Scientist: The target is a DUF3284 domain-containing protein from Bacillota. Where does the binder sit on it?

Colleague: Against a site formed by helices, strands and a loop. All structures here are computed rather than measured, as is every verdict on whether a change helps or hurts binding.

Scientist: The target sequence is MVTNEIYIQQTPDVIYAYLEKELCKAFSCQPGQLLGKKITHTQKIYGKSIEMDQEVTERVRGESLAFVSVYGQDSLVVRYQILADEEGWSRVILTESADSTNKFKSLNYKLFSLPVLRNVGKKKLYRKLTALKLSLEKE

The starting design, a 76-residue minibinder, is MLEKLISLSKKIIDFILALDNDDPEGIEKLYHEIDSDVSKIRKEFSDDPNPNPEHLIMFKHLASLFEVIVFVFLLN

Predicted structure:
């Protein structure tokens, strides 16, 4: 499990609405259909087409959204949590948790808690949170 | 075989460092090199009627490590 957070000068409801809208675009559905919605997502990596199954696993209005990505025996749970600060703006917490039913992969995912891989993971999450902040504050 | 596995492990370390440094050219180059090395080593084990079990276990761990890094950092 790797986590990072960022401060965004927007209210929790505005951030939630943005994240929900982006998730609805990705899953091709309306907000009321999100929870439990499943898709197969195809993405291209260095000319290679990869198919992943994705499912929305959490939808708590104004507070949190989560989905799981599944590839073969591997899964990654992505969770956004939005907390109000004292000024009415927001702390956004992004968490990623990976695991596998394969014994070798399950052991290797435990290595992601070690300083080098954890730091790489935290940097990845910070880049995603920074992009979110820029999208929300640029308006 | 052992020399190939040591070389593979060093390339995986370099791949992790390229990810840490946000080096897109290094990431792509090492992805292709490691993917190629994994395929060649897997074929060597497939062609070996009596493979060294310690080397096979080491290979499975290294190939698995590469795959989980790709899943977390390149696919997500």
């Amino acid at each position: 499990m790797v986590t990072n957070e960022i401060y965004i000068q927007q209210t929790p409801d505005v951030i939630y609405a943005y994240l929900e809208k982006e998730l609805c675009k990705a899953f091709s559905c309306q907000p009321g259909q999100l929870l439990g919605k499943k898709i197969t997502h195809t993405q291209k990596i260095y000319g290679k087409s990869i198919e992943m199954d994705q499912e929305v696993t959490e939808r708590v209005r104004g507070e949190s959204l989560a989905f799981v990505s599944v590839y073969g025996q591997d899964s990654l749970v992505v969770r956004y949590q939005i907390l109000a600060d004292e000024e009415g703006w927001s702390r956004v917490i992004l968490t990623e948790s990976a695991d596998s039913t394969n014994k070798f992969k399950s052991l290797n995912y435990k290595l992601f808690s070690l300083p080098v891989l954890r730091n790489v993971g935290k940097k990845k999450l910070y880049r995603k949170l920074t992009a979110l902040k820029l999208s929300l504050e640029k308006e | 075989m052992l020399e190939k596995l040591i070389s593979l492990s060093k390339k995986i370390i370099d791949f992790i460092l390229a990810l840490d440094n946000d080096d897109p050219e290094g990431i792509e180059k090492l992805y292709h090199e490691i993917d190629s090395d994994v395929s060649k080593i897997r074929k060597e084990f497939s062609d070996d009627p009596n493979p060294n079990p310690e080397h096979l276990i080491m290979f499975k761990h290294l190939a698995s490590l590469f795959e989980v890094i790709v899943f977390v950092f390149l696919l997500n």

How do they meet?

Colleague: The binder's third helix runs along the target's helical stretch from F104 to K124 and ends against its strands. The first helix meets the target around V120, and the second rests on the target's loop residue Y46.

Scientist: Binder D20, in the first helix, touches target V120 and holds K123 by a salt bridge and a backbone hydrogen bond. Would D20Y tighten or loosen the grip?

Colleague: Neither, the prediction suggests. Tyrosine loses the salt bridge but adds contact with target V116 and N119, while binder D22 pairs with target R127. These may cancel out. We keep the starting design.

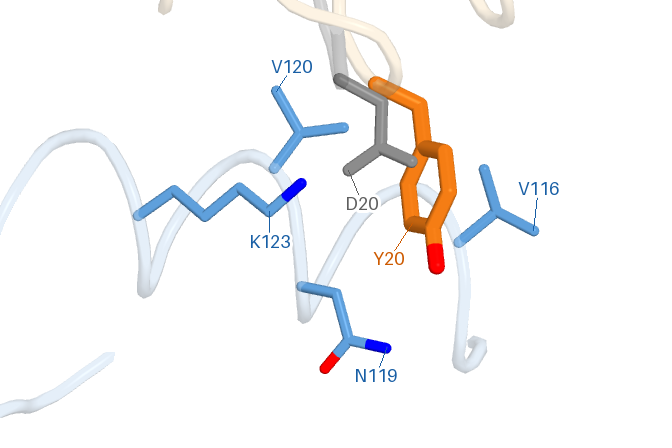
D20Y beside target V116, N119, V120 and K123, with the old side chain gray, the new one orange and target residues blue. Here and below, any dashes link polar atoms that lie close in one sampled model; a bond that most other predictions lack is treated as absent in the text.

Scientist: Does D20M, replacing that same salt-bridging aspartate, leave binding unchanged?

Colleague: No, predicted binding goes down. Methionine keeps V120 and the backbone bond, and D22 again finds R127, but it lacks tyrosine's extra contacts, perhaps leaving the lost bridge uncompensated. Binder S64 also leaves target F104.

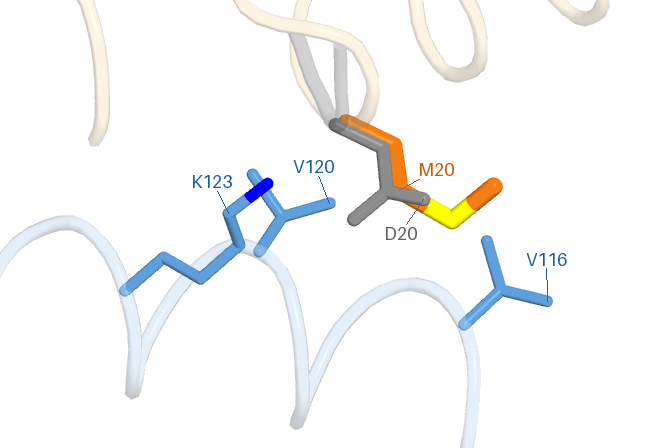
D20M with target V116, V120 and K123.

Scientist: Binder E67, in the third helix, lies against target K105 and forms a salt bridge with it. What does E67Q do to target engagement?

Colleague: It probably weakens it. Glutamine is similar in size but uncharged, and only grazes K105, so the charge likely holds that lysine close. Nearby binder S64 and L65 lose contacts too.

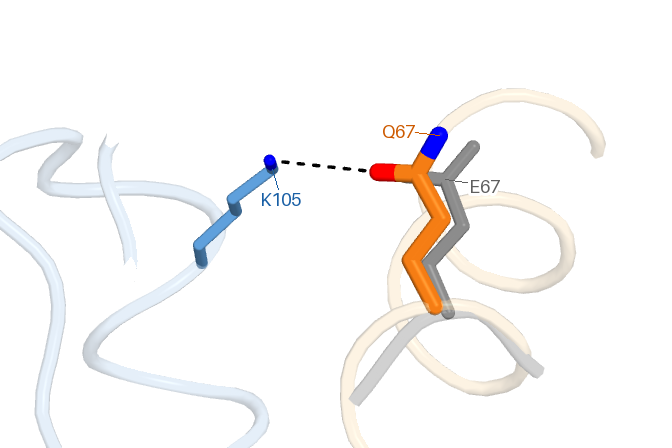
E67Q with target K105.

Scientist: Binder D35, in the second helix, pairs with target K48, and V68, in the third, sits among target K105, N108, Y109 and F112. Is binding diminished in D35Y/V68N?

Colleague: No, it is predicted to be enhanced, and this becomes the working design. Y35 hardly reaches K48. N68 still contacts K105, Y109 and F112, and hydrogen bonds to the K105 backbone, although binder S64 loses hydrogen bonds to F104 and N108. Satisfying a backbone polar group could help, but neither change can be credited alone.

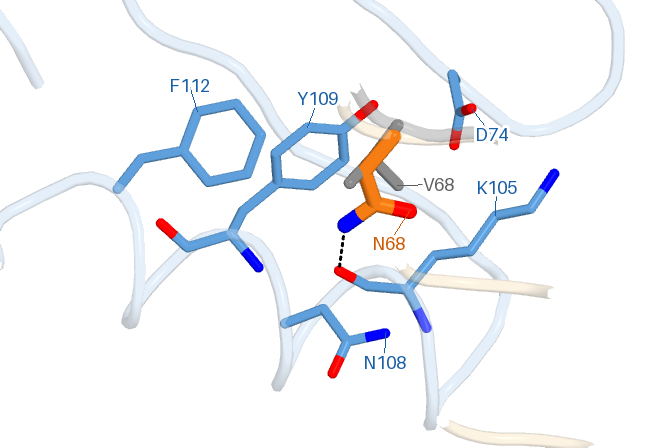
V68N with target D74, K105, N108, Y109 and F112.

Scientist: Binder I16, in the first helix, rests on target L117. Is I16L a neutral change?

Colleague: No, it's predicted to be detrimental. Leucine still touches L117, but binder I69 leaves target F112 and D20 loses its backbone bond to K123. The different branching may shift how the helices sit.

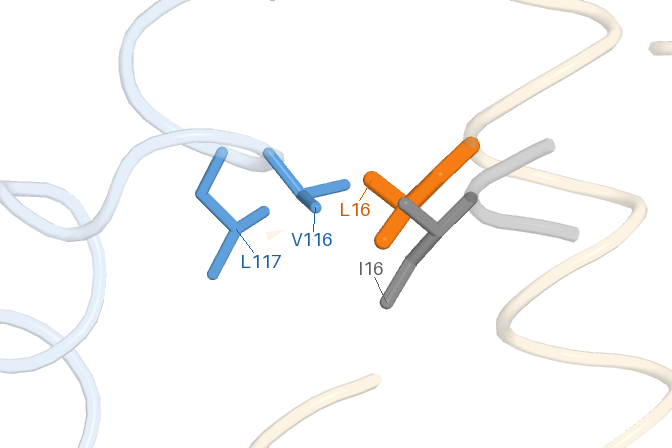
I16L with target V116 and L117.

Scientist: Binder F71, in the third helix, nestles against target Y71, D74, S75 and L76. Does F71D show enhanced affinity over the working design?

Colleague: No, predicted affinity is greatly diminished, and the model cannot place the binder reliably. That leaves no contacts to interpret, but removing a large ring and putting a negative charge near target D74 would plausibly both hurt.

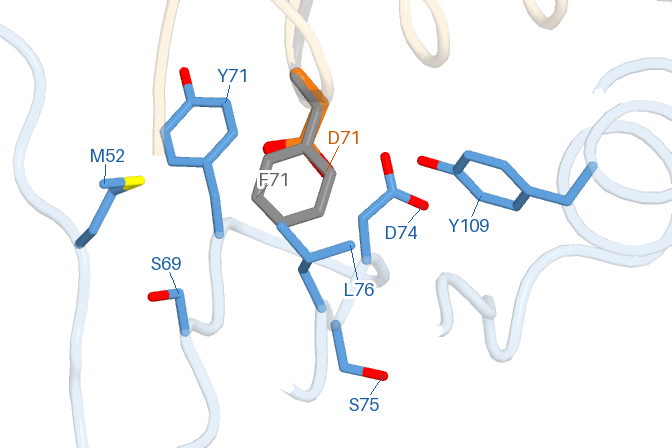
F71D laid onto the earlier design's pose, with target M52, S69, Y71, D74, S75, L76 and Y109.

Scientist: Binder L65, also in the third helix, leans on target N108. Would L65N tighten or loosen the grip?

Colleague: Loosen it, in the model. Asparagine only brushes target N108 and F112. A small polar side chain probably covers this surface less well than leucine.

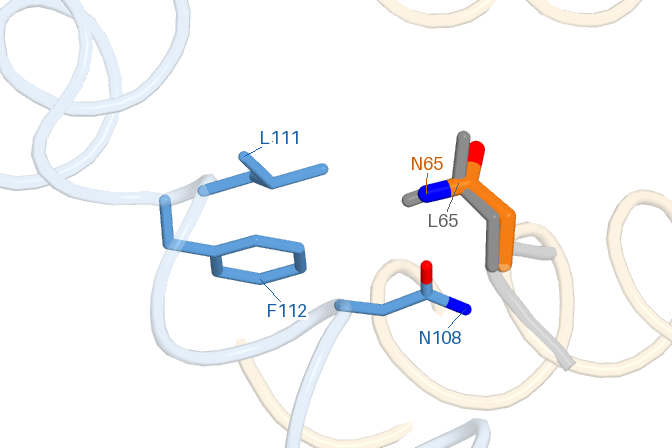
L65N with target N108, L111 and F112.

Scientist: In that helix, binder S64 touches target F104 and K105, while V72 touches Y109 and F112 and makes a backbone hydrogen bond to K124. Does S64L/V72E leave binding unchanged?

Colleague: No, computed binding falls. L64 keeps both neighbors, but binder K60 leaves F104 and H61 loses its backbone bond to target N108. E72 loses Y109 and approaches the like charge of target E96. Crowding, repulsion or both could be responsible.

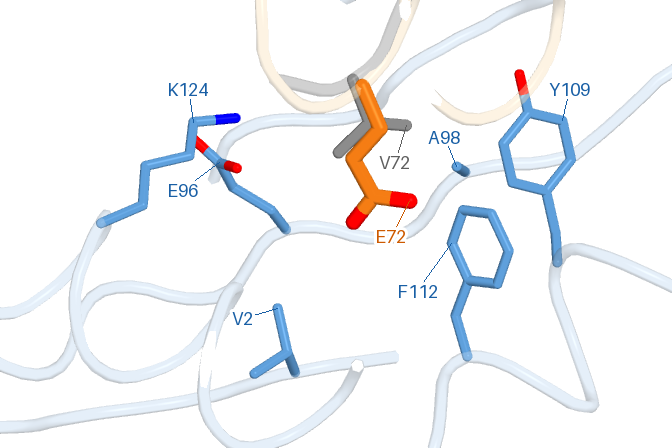
V72E with target V2, E96, A98, Y109, F112 and K124.

Scientist: Binder I16 rests on target L117, and I27, in the second helix, just skims target Y46. What do you predict for I16L/I27M?

Colleague: Probably weaker engagement. L16 keeps L117, and M27 is as marginal at Y46 as isoleucine. Binder I69 again leaves target F112, as with I16L alone, so methionine appears to offer no rescue.

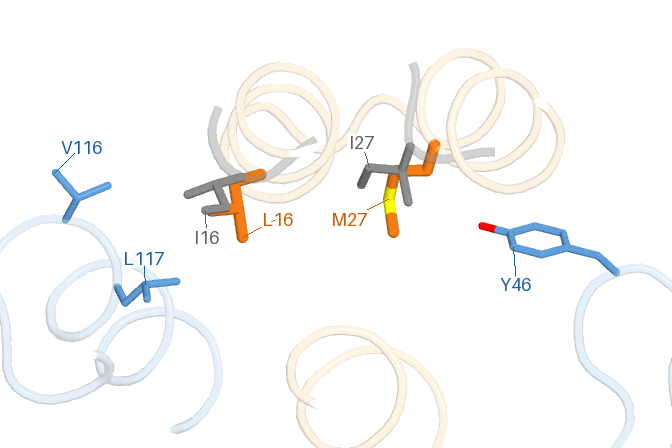
I16L/I27M with target Y46, V116 and L117.

Scientist: In the working design, binder D20 hydrogen bonds to target N119, besides its V120 and K123 contacts. Is binding diminished with D20N?

Colleague: No, the prediction improves, and N20 joins the working design. It keeps both hydrogen bonds and the V120 contact, and both it and binder I16 now reach target V116. Binder D22 takes over the K123 salt bridge. A neutral amide may suit this partly greasy patch while preserving polar bonding.

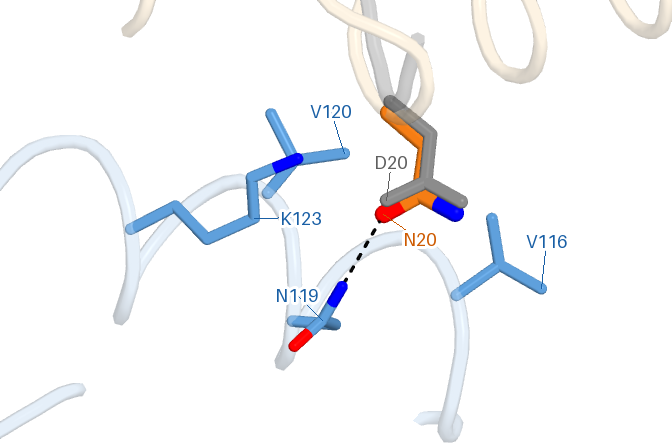
D20N with target V116, N119, V120 and K123.

Scientist: Binder S64 still lies against target F104 and K105. Is S64G neutral?

Colleague: No, it's computed to be beneficial, so we carry it forward. Glycine itself scarcely meets target K105 and N108, but binder H61 gains contact with target L107 and another hydrogen bond to N108, and L65 reaches target L111. Glycine usually destabilizes helices, yet here it may let the helix settle closer.

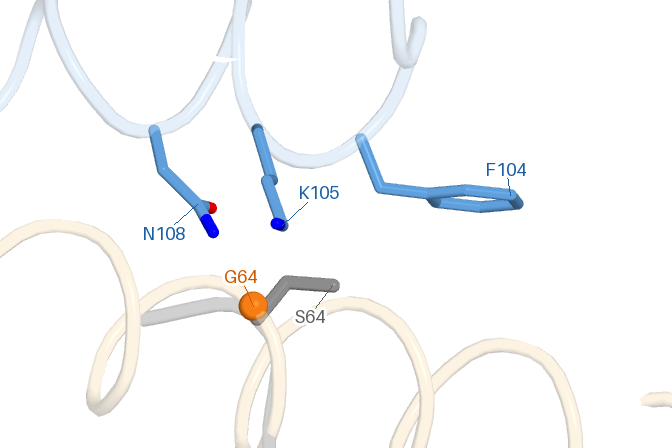
S64G with target F104, K105 and N108.

Scientist: Binder F71 now touches target M52 as well as Y71, D74, S75 and L76. Does F71Q improve affinity over the working design?

Colleague: No, modelled affinity drops sharply. Glutamine retains only D74, and binder N76 loses target M52. Since a neutral replacement also fares so badly, the ring's bulk and hydrophobicity probably matter, beyond any charge repulsion.

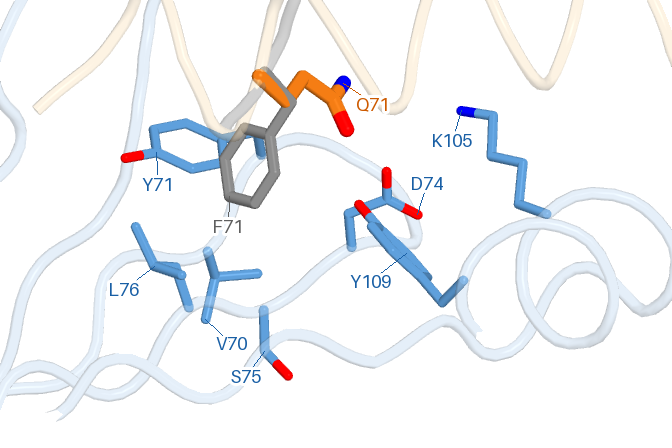
F71Q with target V70, Y71, D74, S75, L76, K105 and Y109.

Scientist: Binder L65 now covers target N108 and L111. Would L65M tighten or loosen the grip?

Colleague: Likely neither. Methionine covers the same residues, though binder E67 packs less against target K105. Together with L65N, this suggests a need for a fairly long nonpolar side chain. The working design keeps leucine.

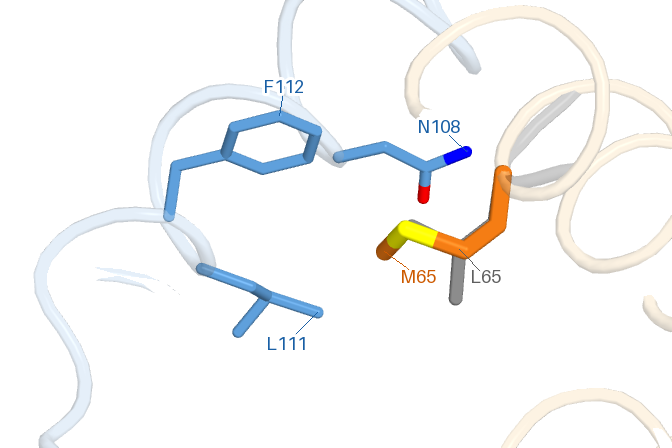
L65M with target N108, L111 and F112.

Scientist: Binder N68 bonds to the target K105 backbone and touches Y109 and F112. L75, ending the third helix, contacts target I45, I50, M52 and Y71. Does N68Y/L75M leave binding unchanged?

Colleague: No, predicted binding goes far down. M75 keeps leucine's partners and adds a backbone bond to target Q43. Y68 keeps F112 and reaches target A98, but loses K105 and Y109. Binder H32, H61 and I69 also lose contacts. I suspect the bulky tyrosine, though the pair isn't separated.

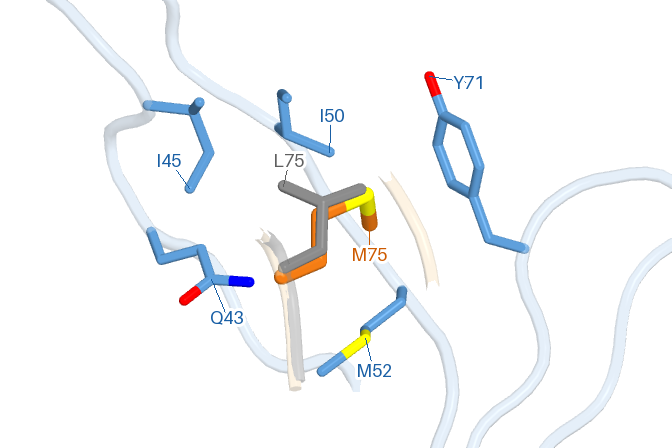
L75M with target Q43, I45, I50, M52 and Y71.

Scientist: Binder G64 makes only glancing contact with target K105 and N108. What would G64W do to engagement?

Colleague: Probably weaken it. Tryptophan touches target F104 and K105, but binder K60 loses F104, and H61 loses L107 and its backbone bond to N108. The ring seems to prop the helix away from the target.

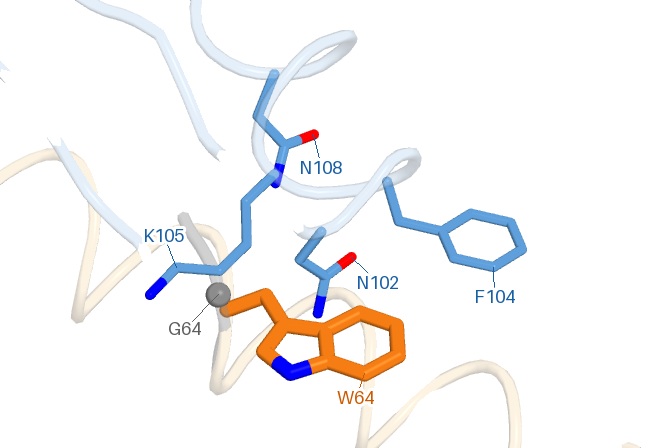
G64W with target N102, F104, K105 and N108.

Scientist: Is binding diminished if that barely contacting glycine is changed by G64E?

Colleague: Yes, the model has it diminished. Glutamate hydrogen bonds to target N102 and touches K105, yet binder K60 and H61 suffer the same losses as with tryptophan. That points to size more than chemistry.

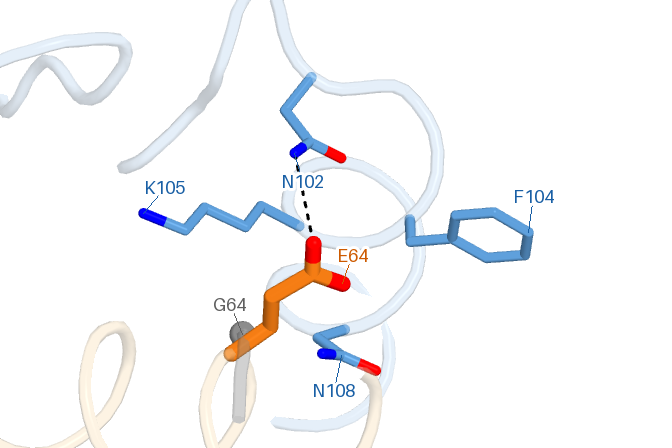
G64E with target N102, F104, K105 and N108.

Scientist: Binder E28, in the second helix, rests on target Y46. F73, in the third, lies among target F112, L117, V120, G121 and K124. Is E28D/F73R neutral?

Colleague: No, it's predicted to be strongly detrimental. D28 keeps Y46. R73 forms a salt bridge with target E96, but loses L117 and brings positive charge near K124. Placing a charge in this largely hydrophobic pocket is the likelier cause, though E28D may contribute.

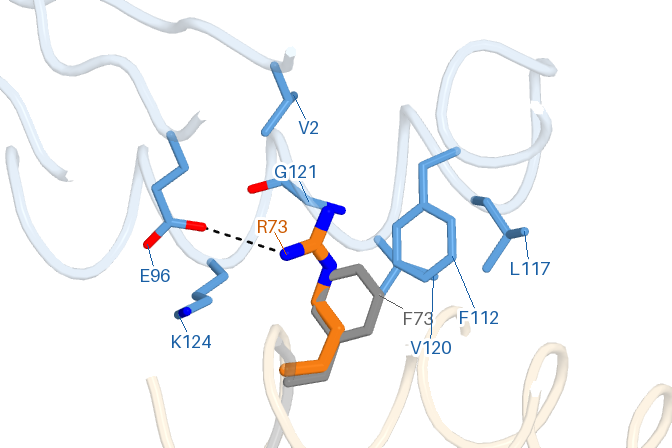
F73R with target V2, E96, F112, L117, V120, G121 and K124.

Scientist: Binder L75 spans target I45, I50, M52 and Y71. Does L75P enhance affinity over the working design?

Colleague: No, expected affinity is lower. Proline reaches only I45, while binder L74 loses its backbone bond to target Q43, N76 leaves M52 and H32 leaves Y46. Proline is probably too short for this patch and may distort the helix end.

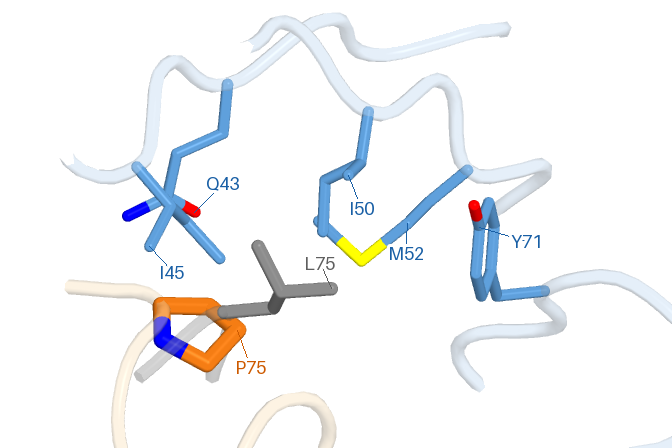
L75P with target Q43, I45, I50, M52 and Y71.

Scientist: Which design comes out best overall?

Colleague: The one carrying D20N/D35Y/S64G/V68N. It is predicted to bind far better than the start, with a confidently modelled interface. Its sequence is MLEKLISLSKKIIDFILALNNDDPEGIEKLYHEIYSDVSKIRKEFSDDPNPNPEHLIMFKHLAGLFENIVFVFLLN

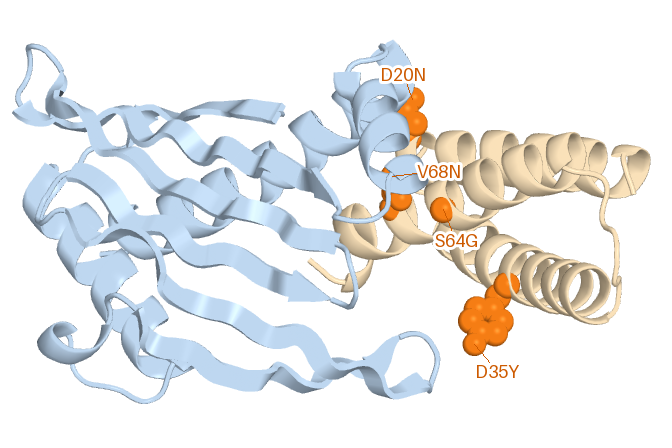
The whole final complex, with the target pale blue, the binder pale orange and side chains that differ from the start as orange spheres.

Scientist: So what does this target want from a binder?

Colleague: The predictions favor a third helix with a hydrophobic end. Binder F71 supplies a ring against target M52, Y71 and L76, and L75 covers the neighboring strand residues. V72 and F73 pack around target F112, though the evidence for them comes from paired changes.

Earlier in that helix, they favor glycine at binder position 64, apparently letting H61 approach target N108, with leucine or methionine at 65 and a negative charge at 67 for target K105. Asparagine at 68 bonds to that lysine's backbone, but its predicted benefit is inseparable from D35Y. In the first helix, they prefer isoleucine at 16 and asparagine at 20, with D22 pairing with target K123 and R127.

They disfavor bulk at binder position 64, polar replacements at 65 and 71, proline at 75 and, less certainly, tyrosine at 68 or charges at 72 and 73. A new hydrogen bond or salt bridge does not appear to pay when it costs the packing around it.